# Reading a Helical Interface on a DUF2795 Domain

## The surface the binder covers

The target was a DUF2795 domain-containing protein from *Knoellia* sp. Soil729, and the binder was an 87-residue designed miniprotein.

Target: MSQDLRPQLDEYLSDRCLPATRDELQALLVQRHAPSRVLWELARLPENRRYSDLDQLYAALEAATAPTLPREPY

Starting binder: SEEERILKEAIEAFSMLLDVLIEGKNSGDISPSQIKGIMSLTMFLLKQYGLEKDFNKYYKGGLDSFIEALKKVIKIAKKRRKKVKNQ

Computed backbone of the complex, before any changes:
């Protein structure tokens, strides 16, 4: 899930963009013409957190994408 | 000029965000939280480009008003860019 998003984020972001908040990262994504899907996924993040490196960002994205939804059984 | 380039950049950013917000409004797959996130981003950039005062003249609350206010700001930015271009 967040693994599918990682190659796309790596195209637009690097560790040099960090530390940053969601809004700061999304502003870079807009500047770099990232697809709307990337903006929608980052919009799931809490607005006040600062992310120190890409691994921390990716962990937060994974946690934000339906961490408790039931799986389709069988 | 530098001012023209900054205004061009603002117009491009806000035109993209306008399209994203309209897409999100019309989509069944985009949550209210995601919409609020893009609105927050838009406000962040309005502050960075010095257009928040202009935006606040038209914004009355809610997504529909947000979209309409953003359209007005884009028109204002285009007008200012044309004026700067003619100097």
């Amino acid at each position: 899930m967040s693994q599918d998003l990682r190659p796309q984020l790596d195209e637009y972001l690097s560790d040099r963009c960090l530390p940053a908040t969601r809004d700061e990262l999304q502003a870079l994504l807009v500047q770099r013409h990232a697809p709307s899907r990337v903006l929608w996924e980052l919009a799931r993040l809490p607005e006040n957190r600062r992310y120190s490196d890409l691994d921390q960002l990716y962990a937060a994205l994974e946690a934000a994408t339906a961490p408790t939804l039931p799986r389709e059984p069988y | 000029s530098e001012e023209e380039r900054i205004l061009k950049e603002a117009i491009e950013a806000f035109s993209m965000l306008l399209d994203v917000l309209i897409e999100g409004k019309n989509s069944g797959d985009i949550s209210p939280s995601q919409i609020k996130g893009i609105m927050s981003l838009t406000m962040f950039l309005l502050k960075q480009y010095g257009l928040e005062k202009d935006f606040n003249k038209y914004y009355k609350g809610g997504l529909d008003s947000f979209i309409e206010a953003l359209k007005k700001v884009i028109k204002i930015a285009k007008k200012r860019r044309k004026k700067v271009k003619n100097q």

The binder covered a mostly helical surface. At one end lay a charged and polar patch, with the target's Arg22, Asp23, Glu24 and Gln26. Ala27 and Val30 gave a greasy middle. Ser36, Leu39, Trp40, Ala43 and Arg44 formed the other side, and a short loop with His33 and Ala34 joined the two. The binder met this surface with helix 1, helix 2 and the loop between them.

All the structures and binding effects discussed here were computed, never measured, and they may be wrong. Each variant was compared with the working design, which changed only when a variant was predicted to bind better.

## Helix 1 and the connecting loop

The first variant carried two replacements, Met16→His in helix 1 and Phe44→Tyr in helix 2. Binding to the target under this pair was predicted to be preserved, and the working design stayed as it was. Met16 had packed against the target's Val30 and Leu39; His16 kept both and added a side-chain hydrogen bond to the backbone of Ala34. Phe44 had rested on Asp23, Glu24 and Ala27, and Tyr44 kept Asp23 and Ala27. Both newcomers are aromatic and can still pack, which probably explains the small effect.

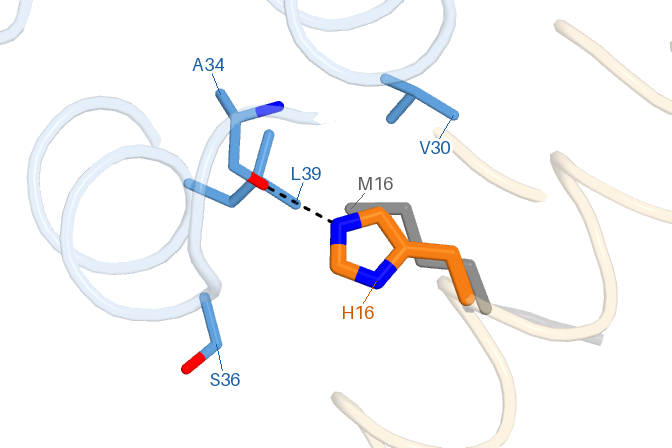
Met16→His beside the target's Val30, Ala34, Ser36 and Leu39, with the old side chain in gray, the new one in orange and the target's residues in blue. Here and below, any dashes link polar atoms that lie close in one sampled model; the text follows the consensus of the predictions, so the two can differ.

The next variant combined Ala13→Asp in helix 1 with Gln34→Leu in helix 2. The annotation for the binder was that this pair made it bind the target far worse, by prediction, so it was set aside. Asp13 packed on Val30, which Ala13 had only grazed. Gln34 had made a side-chain hydrogen bond to the backbone of the target's Trp40 and packed on Trp40, Ala43 and Arg44; Leu34 kept only Ala43 and Arg44. Leucine has no polar group to replace that hydrogen bond, a plausible part of the loss. Elsewhere, the binder's Ile38 lost Ala43 and its Ser40 lost a hydrogen bond to Asp23.

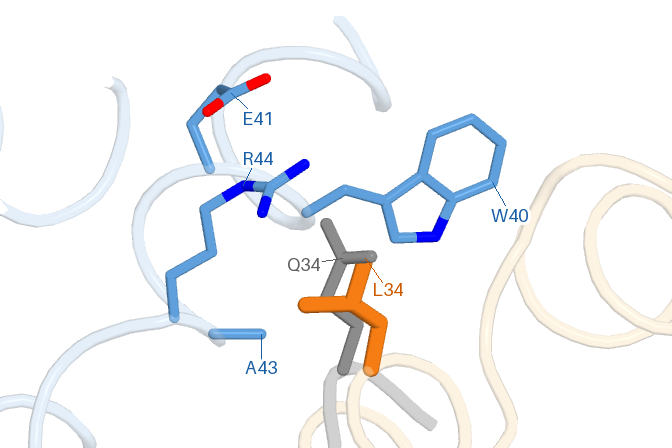
Gln34→Leu beside the target's Trp40, Glu41, Ala43 and Arg44.

Met16→His then returned, this time with Ile30→Pro in the loop. With both made, recognition of the target was expected to continue about the same, and the working design stood. His16 again held Val30 and Leu39 and bonded to the backbone of Ala34. Pro30 packed on Trp40 just as Ile30 had. Proline is also apolar, which may be all that this contact required.

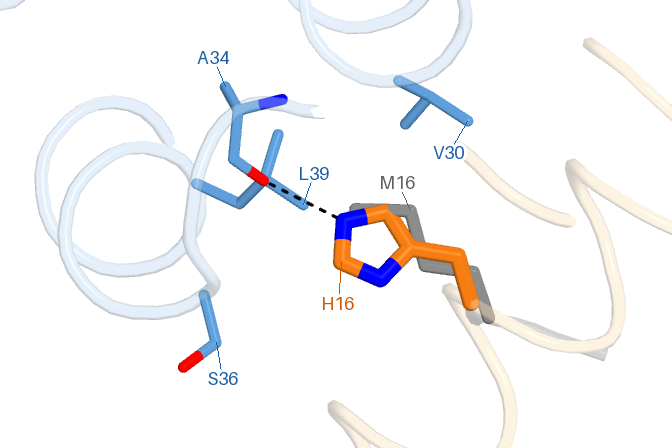
Met16→His, as paired with the loop replacement, beside the target's Val30, Ala34, Ser36 and Leu39.

## Helix 2 along the target's helices

The following variant joined Ile30→Val to Gln34→Trp. Binding to the target under these replacements was predicted to be severely impaired, and the working design was kept. Ile30 had covered Trp40, while Gln34 had bonded to that residue's backbone and packed around it. The model gave no dependable placement for the variant, so its new contacts cannot be read. Tryptophan is much bulkier than glutamine and may not have fitted there.

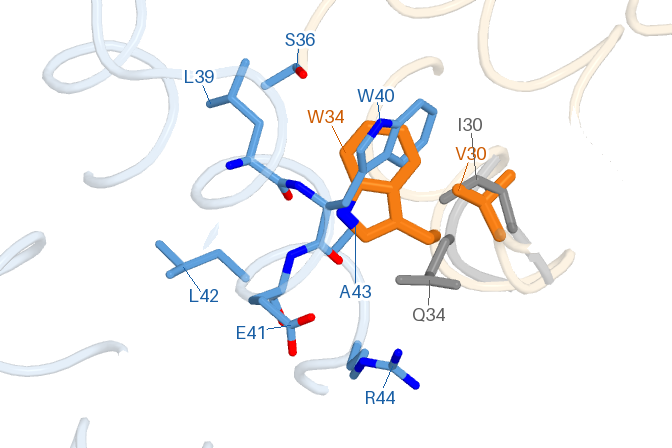
Gln34→Trp and Ile30→Val, laid onto the earlier design's pose, near the target's Ser36, Leu39, Trp40, Glu41, Leu42, Ala43 and Arg44.

Two acids came next: Gln34→Asp and Phe44→Asp. The pair was annotated as making the binder bind the target far worse, again a prediction, and it was not carried forward. The replacements put at risk Gln34's contacts around Trp40 and Phe44's packing on Asp23, Glu24 and Ala27. The variant's own interface was not reliably modelled. A negative charge at position 44 would probably be repelled by the target's Asp23 and Glu24.

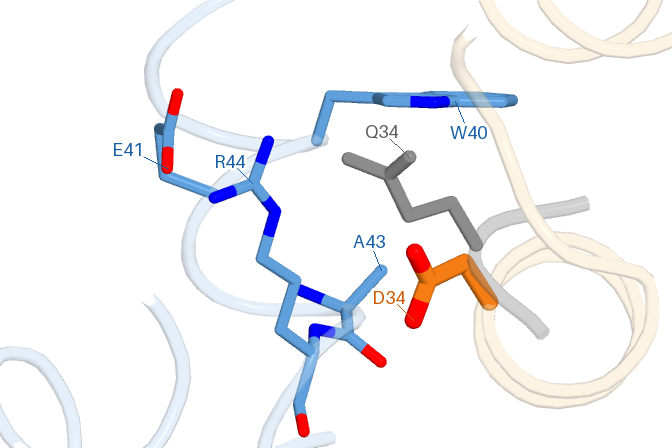
Gln34→Asp beside the target's Trp40, Glu41, Ala43 and Arg44.

Another variant paired Glu23→Lys in helix 1 with Phe44→Leu. With these made, recognition of the target was expected to deteriorate greatly, so the working design did not change. Glu23 had hydrogen-bonded to the target's Ser36; Lys23 packed on Trp40 instead. Leu44 kept only a glancing touch on Asp23, although the binder's neighboring Leu45 gained Val30. Leucine is smaller than phenylalanine and has no ring, so it probably filled this site poorly.

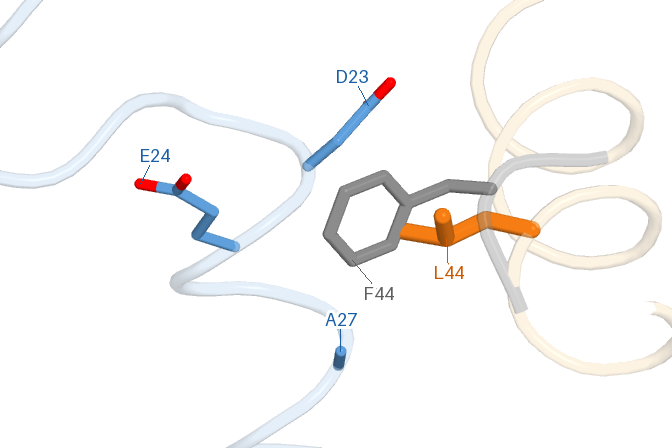
Phe44→Leu beside the target's Asp23, Glu24 and Ala27.

Ala13→Gly and Phe44→Ala were then tried together. Binding to the target under this pair was predicted to be badly impaired, and the variant was dropped. Ala13 had barely reached Val30, whereas Phe44 had packed firmly on Asp23, Glu24 and Ala27. No trustworthy contacts were modelled afterward. Alanine offers far less surface than phenylalanine, which makes position 44 the likelier source of the loss, though the two were not separated.

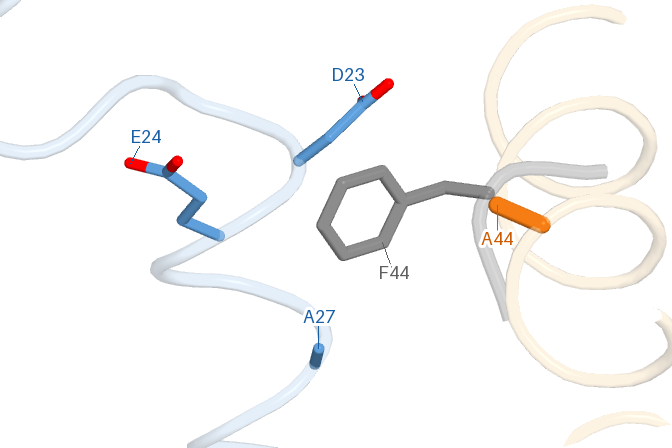
Phe44→Ala beside the target's Asp23, Glu24 and Ala27.

The next pair was Gln34→Ile and Ile38→Val, both in helix 2. The annotation was that they made the binder bind the target far worse, as predicted, and the working design remained. Gln34 had served Trp40, Ala43 and Arg44, and Ile38 had packed on Leu39, Trp40 and Ala43. The variant's pose was too uncertain to show what replaced them. Isoleucine, like leucine, cannot supply glutamine's side-chain hydrogen bond.

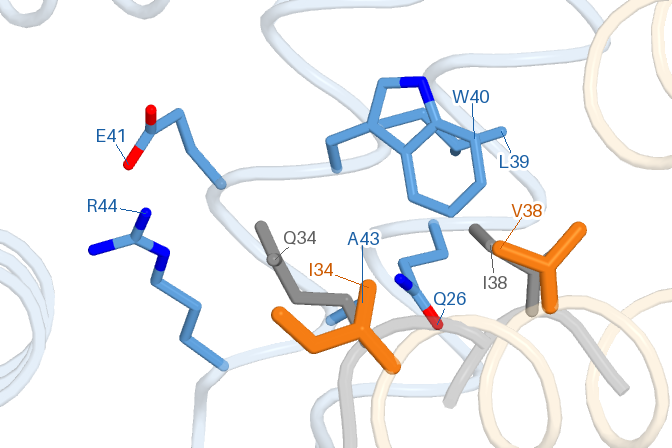
Gln34→Ile and Ile38→Val near the target's Gln26, Leu39, Trp40, Glu41, Ala43 and Arg44.

Ser40→Ile and Leu41→Glu followed, side by side in helix 2. With both made, recognition of the target was expected to deteriorate greatly, so neither was kept. Ser40 had hydrogen-bonded to the target's Asp23, and Leu41 had packed on Gln26 and Ala27. The model could not place the new side chains securely. Isoleucine cannot make serine's hydrogen bond, and this may have contributed.

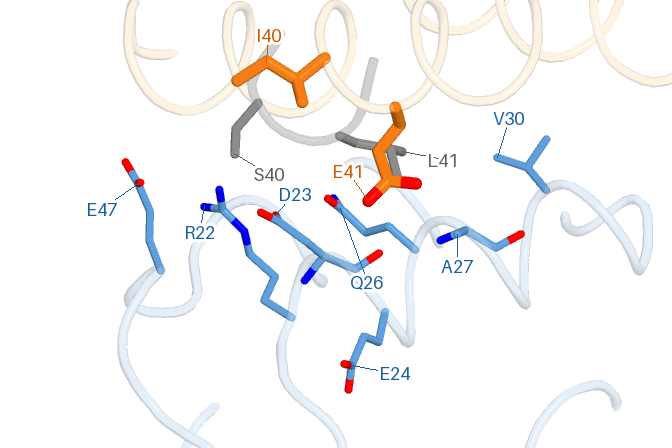
Leu41→Glu and Ser40→Ile near the target's Arg22, Asp23, Glu24, Gln26, Ala27, Val30 and Glu47.

## The edges of the two helices

Two replacements in helix 1 came next, Glu9→Asp and Glu23→Ser. Binding to the target under them was predicted to be preserved at about the same level, and the working design stayed in place. Position 9 had no lasting contact with the target before or after. Ser23 lost Glu23's hydrogen bond to the target's Ser36 and gained nothing steady. That bond therefore seems to have contributed little in the model.

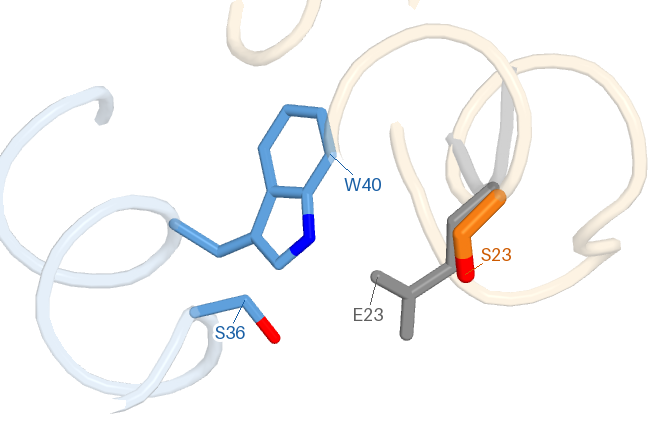
Glu23→Ser beside the target's Ser36 and Trp40.

Met16→Trp was then combined with Phe44→Lys. The annotation was that this made the binder bind the target far worse, by prediction, and the working design was retained. Trp16 held Val30 and reached His33, Ala34 and Pro35, but lost Leu39. Lys44 packed on Asp23 and formed salt bridges with the target's Asp23 and Glu47, while giving up Glu24 and Ala27. The binder's Ser40 also lost its bond to Asp23. Attraction between charges apparently did not make up for the lost packing.

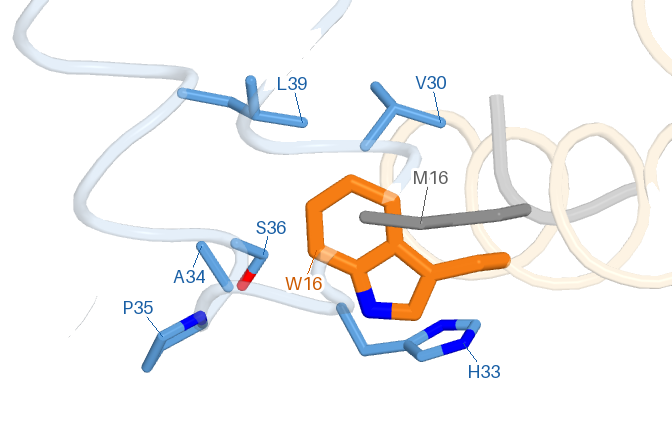
Met16→Trp beside the target's Val30, His33, Ala34, Pro35, Ser36 and Leu39.

Gly37→Ala joined Phe44→Tyr in the next variant. With both made, recognition of the target was expected to improve, and this variant became the working design. Gly37 had only brushed Arg22, Asp23, Gln26 and Ala43; Ala37 packed on Ala43. Tyr44 kept Asp23 and Ala27, while the binder's Ile38 lost Ala43. Alanine's added methyl group may have helped by giving helix 2 more apolar surface. Tyr44 had made little difference beside His16, which hints at Ala37, but neither replacement was tested alone.

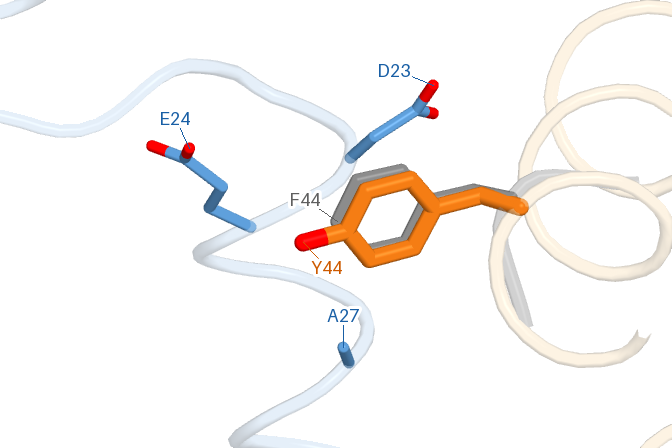
Phe44→Tyr beside the target's Asp23, Glu24 and Ala27.

## The apolar core around Val30 and Trp40

Leu17→Arg in helix 1 and Ile38→Phe in helix 2 were tried on this new background. Binding to the target under the pair was predicted to be severely impaired, and the working design was unchanged. Leu17 had packed on Val30 and Ile38 on Trp40. The altered interface was not resolved with any certainty. A charged arginine is a poor match for apolar Val30, which may explain part of the loss.

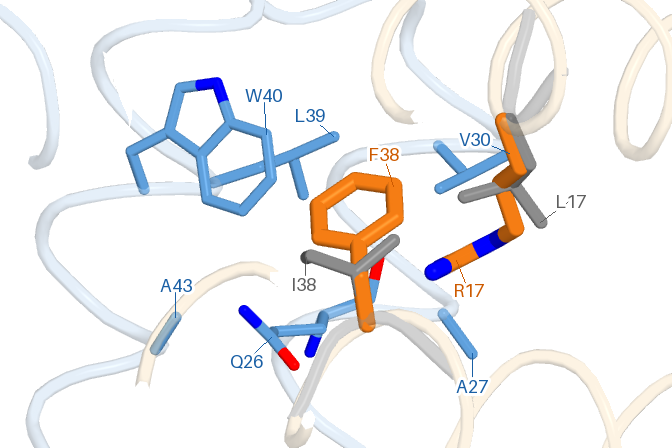
Ile38→Phe and Leu17→Arg, laid onto the earlier design's pose, near the target's Gln26, Ala27, Val30, Leu39, Trp40 and Ala43.

Val20→Lys and Ile35→Val formed the next pair. They were annotated as making the binder bind the target far worse, again only as predicted, and were not carried forward. Val20 had packed on Ser36 and Trp40, and Ile35 on Trp40. The model left the new contacts unsettled. Lysine's charge probably suited this apolar patch badly.

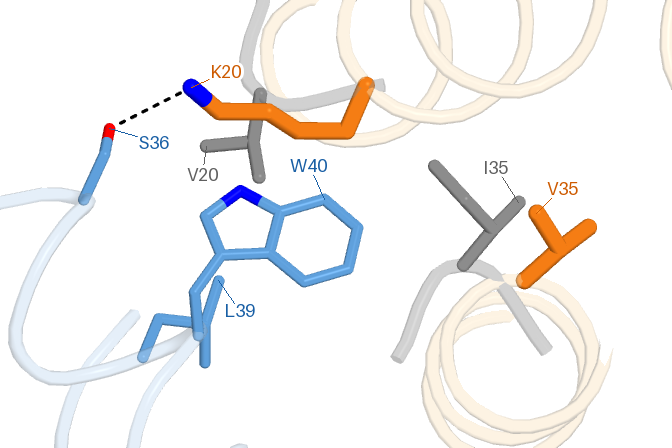
Val20→Lys and Ile35→Val beside the target's Ser36, Leu39 and Trp40.

Position 20 changed again in Val20→Tyr, made with Glu23→Lys. With both made, recognition of the target was expected to deteriorate, though less drastically, and the working design stood. Tyr20 hydrogen-bonded to the backbone of Ala34 and packed on Ser36 and Leu39, but no longer on Trp40. Lys23 lost Glu23's bond to Ser36 and found no steady partner. The binder's Met16 exchanged Leu39 for His33. Losing Trp40's broad apolar surface may have outweighed Tyr20's new bond.

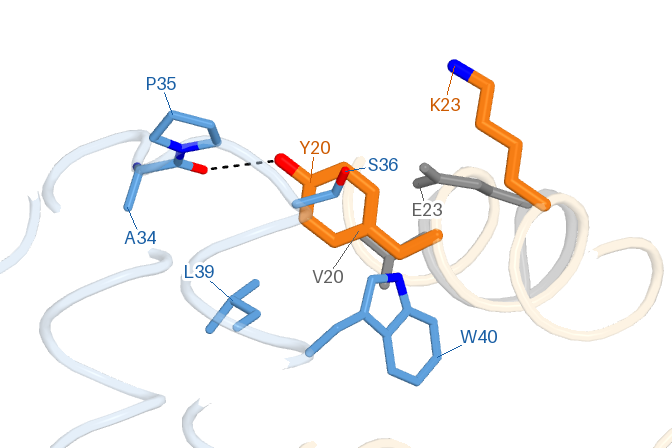
Val20→Tyr and Glu23→Lys near the target's Ala34, Pro35, Ser36, Leu39 and Trp40.

## Where helix 1 and helix 2 flank the target

Met16→His appeared once more, now with Leu41→Ala. Binding to the target under these replacements was predicted to be improved, and the variant became the working design. His16 kept Val30 and Leu39 and bonded to the backbone of Ala34. Leu41 had packed on Gln26 and Ala27; Ala41 kept Gln26, and its own backbone hydrogen-bonded to Asp23. The binder's Ile38 regained Ala43 and its Tyr44 regained Glu24. The smaller alanine may have left room for these contacts. His16 had been neutral in earlier pairs, so Ala41 is the stronger candidate, but it was not isolated.

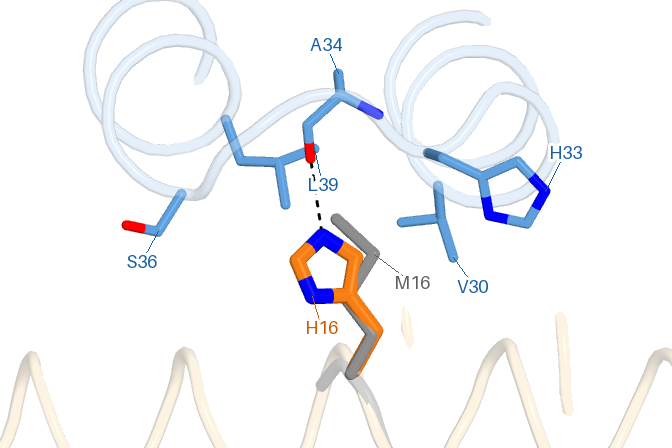
Met16→His, as paired with the position 41 replacement, beside the target's Val30, His33, Ala34, Ser36 and Leu39.

Glu12→Tyr and Leu17→Asn, both in helix 1, followed. The annotation was that they made the binder bind the target worse, as predicted, and the working design was kept. Glu12 had only skimmed His33; Tyr12 packed on it and hydrogen-bonded to it. Asn17 still touched Val30. The binder's Ala13 gained Gln31, and its His16 gained His33 but lost Leu39. Polar asparagine is probably a weaker partner for Val30 than leucine.

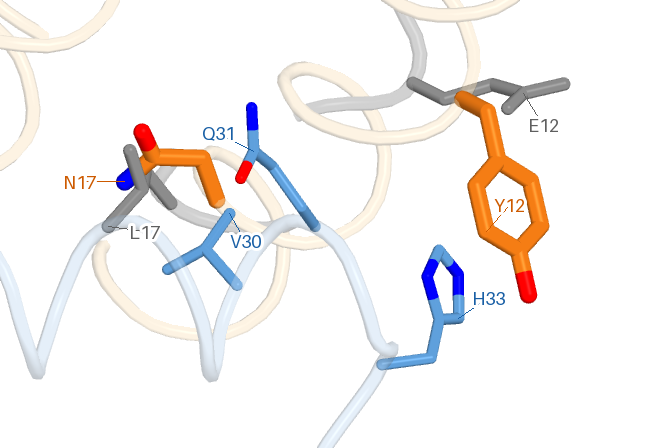
Glu12→Tyr and Leu17→Asn near the target's Val30, Gln31 and His33.

His16→Tyr was paired with Ala37→Trp. With both made, recognition of the target was expected to deteriorate greatly, so neither was adopted. Tyr16 kept Val30 and Leu39 and bonded to the backbones of Ala34 and Ser36. Trp37 kept Arg22 and Ala43 and bonded to the backbone of the target's Leu45. Only Ala41's backbone bond to Asp23 disappeared. These contacts do not account for so large a loss; tryptophan's bulk at position 37 is one possible cause.

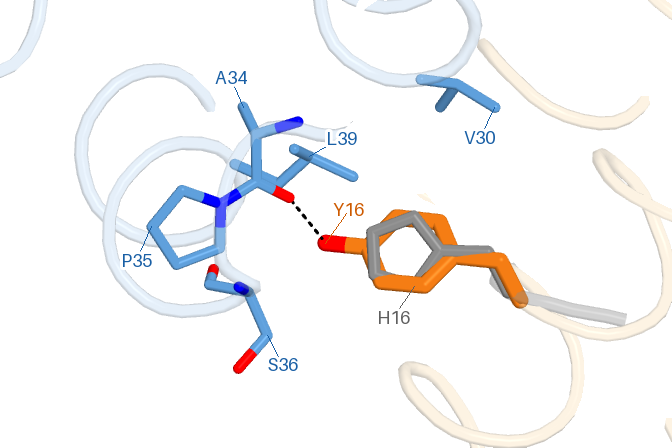
His16→Tyr beside the target's Val30, Ala34, Pro35, Ser36 and Leu39.

Ile38→Tyr and Ser40→Thr were made together in helix 2. Binding to the target under the pair was predicted to be severely impaired, and the working design was left alone. Tyr38 kept Leu39 and Trp40 but lost Ala43. Thr40 packed on Asp23 without Ser40's hydrogen bond. Ala41 also lost its backbone bond to Asp23, and His16 traded Leu39 for His33. The weakened hold on Asp23 may be part of the reason.

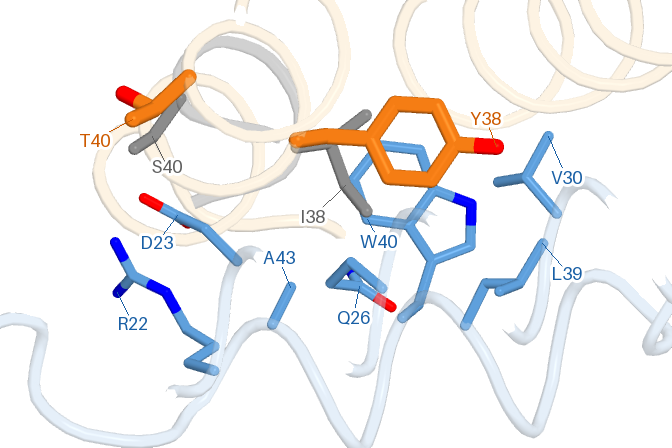
Ile38→Tyr and Ser40→Thr near the target's Arg22, Asp23, Gln26, Val30, Leu39, Trp40 and Ala43.

## The whole interface

The best design overall was therefore the one carrying Met16→His, Gly37→Ala, Leu41→Ala and Phe44→Tyr. It was predicted to bind far better than the starting design.

Final binder: SEEERILKEAIEAFSHLLDVLIEGKNSGDISPSQIKAIMSATMYLLKQYGLEKDFNKYYKGGLDSFIEALKKVIKIAKKRRKKVKNQ

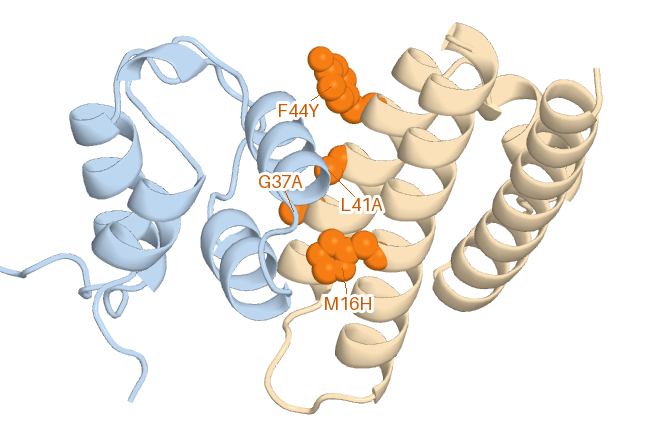
The whole final complex, with the target in pale blue, the binder in pale orange and the side chains that differ from the start as orange spheres.

## What this target wants from a binder

The predictions favor an apolar core with a few well-placed polar groups. Leu17 against Val30, and Val20 and Ile35 against Trp40, are best left apolar: the charged or polar replacements at 17 and 20 all came in variants that lost, and even Ile35→Val did, beside Val20→Lys. Ile38 seems similarly particular, since valine, phenylalanine and tyrosine all appeared in much weaker variants.

Position 34 favors glutamine, which both packs and bonds to the backbone of Trp40. Leucine, isoleucine, tryptophan and aspartate all accompanied large losses. Serine at 40 likewise looks worth keeping for its bond to Asp23.

Position 44 favors an aromatic ring. Tyrosine was accepted, while leucine, alanine, aspartate and lysine all came with large losses. Small alanines at 37 and 41 accompanied the gains, but tryptophan at 37 and glutamate at 41 did not fare well.

Some places are more forgiving. Histidine suits position 16, proline was tolerated at 30, and serine could replace Glu23. Because every variant changed two residues at once, these lessons describe patterns across pairs, and single replacements would be needed to confirm them.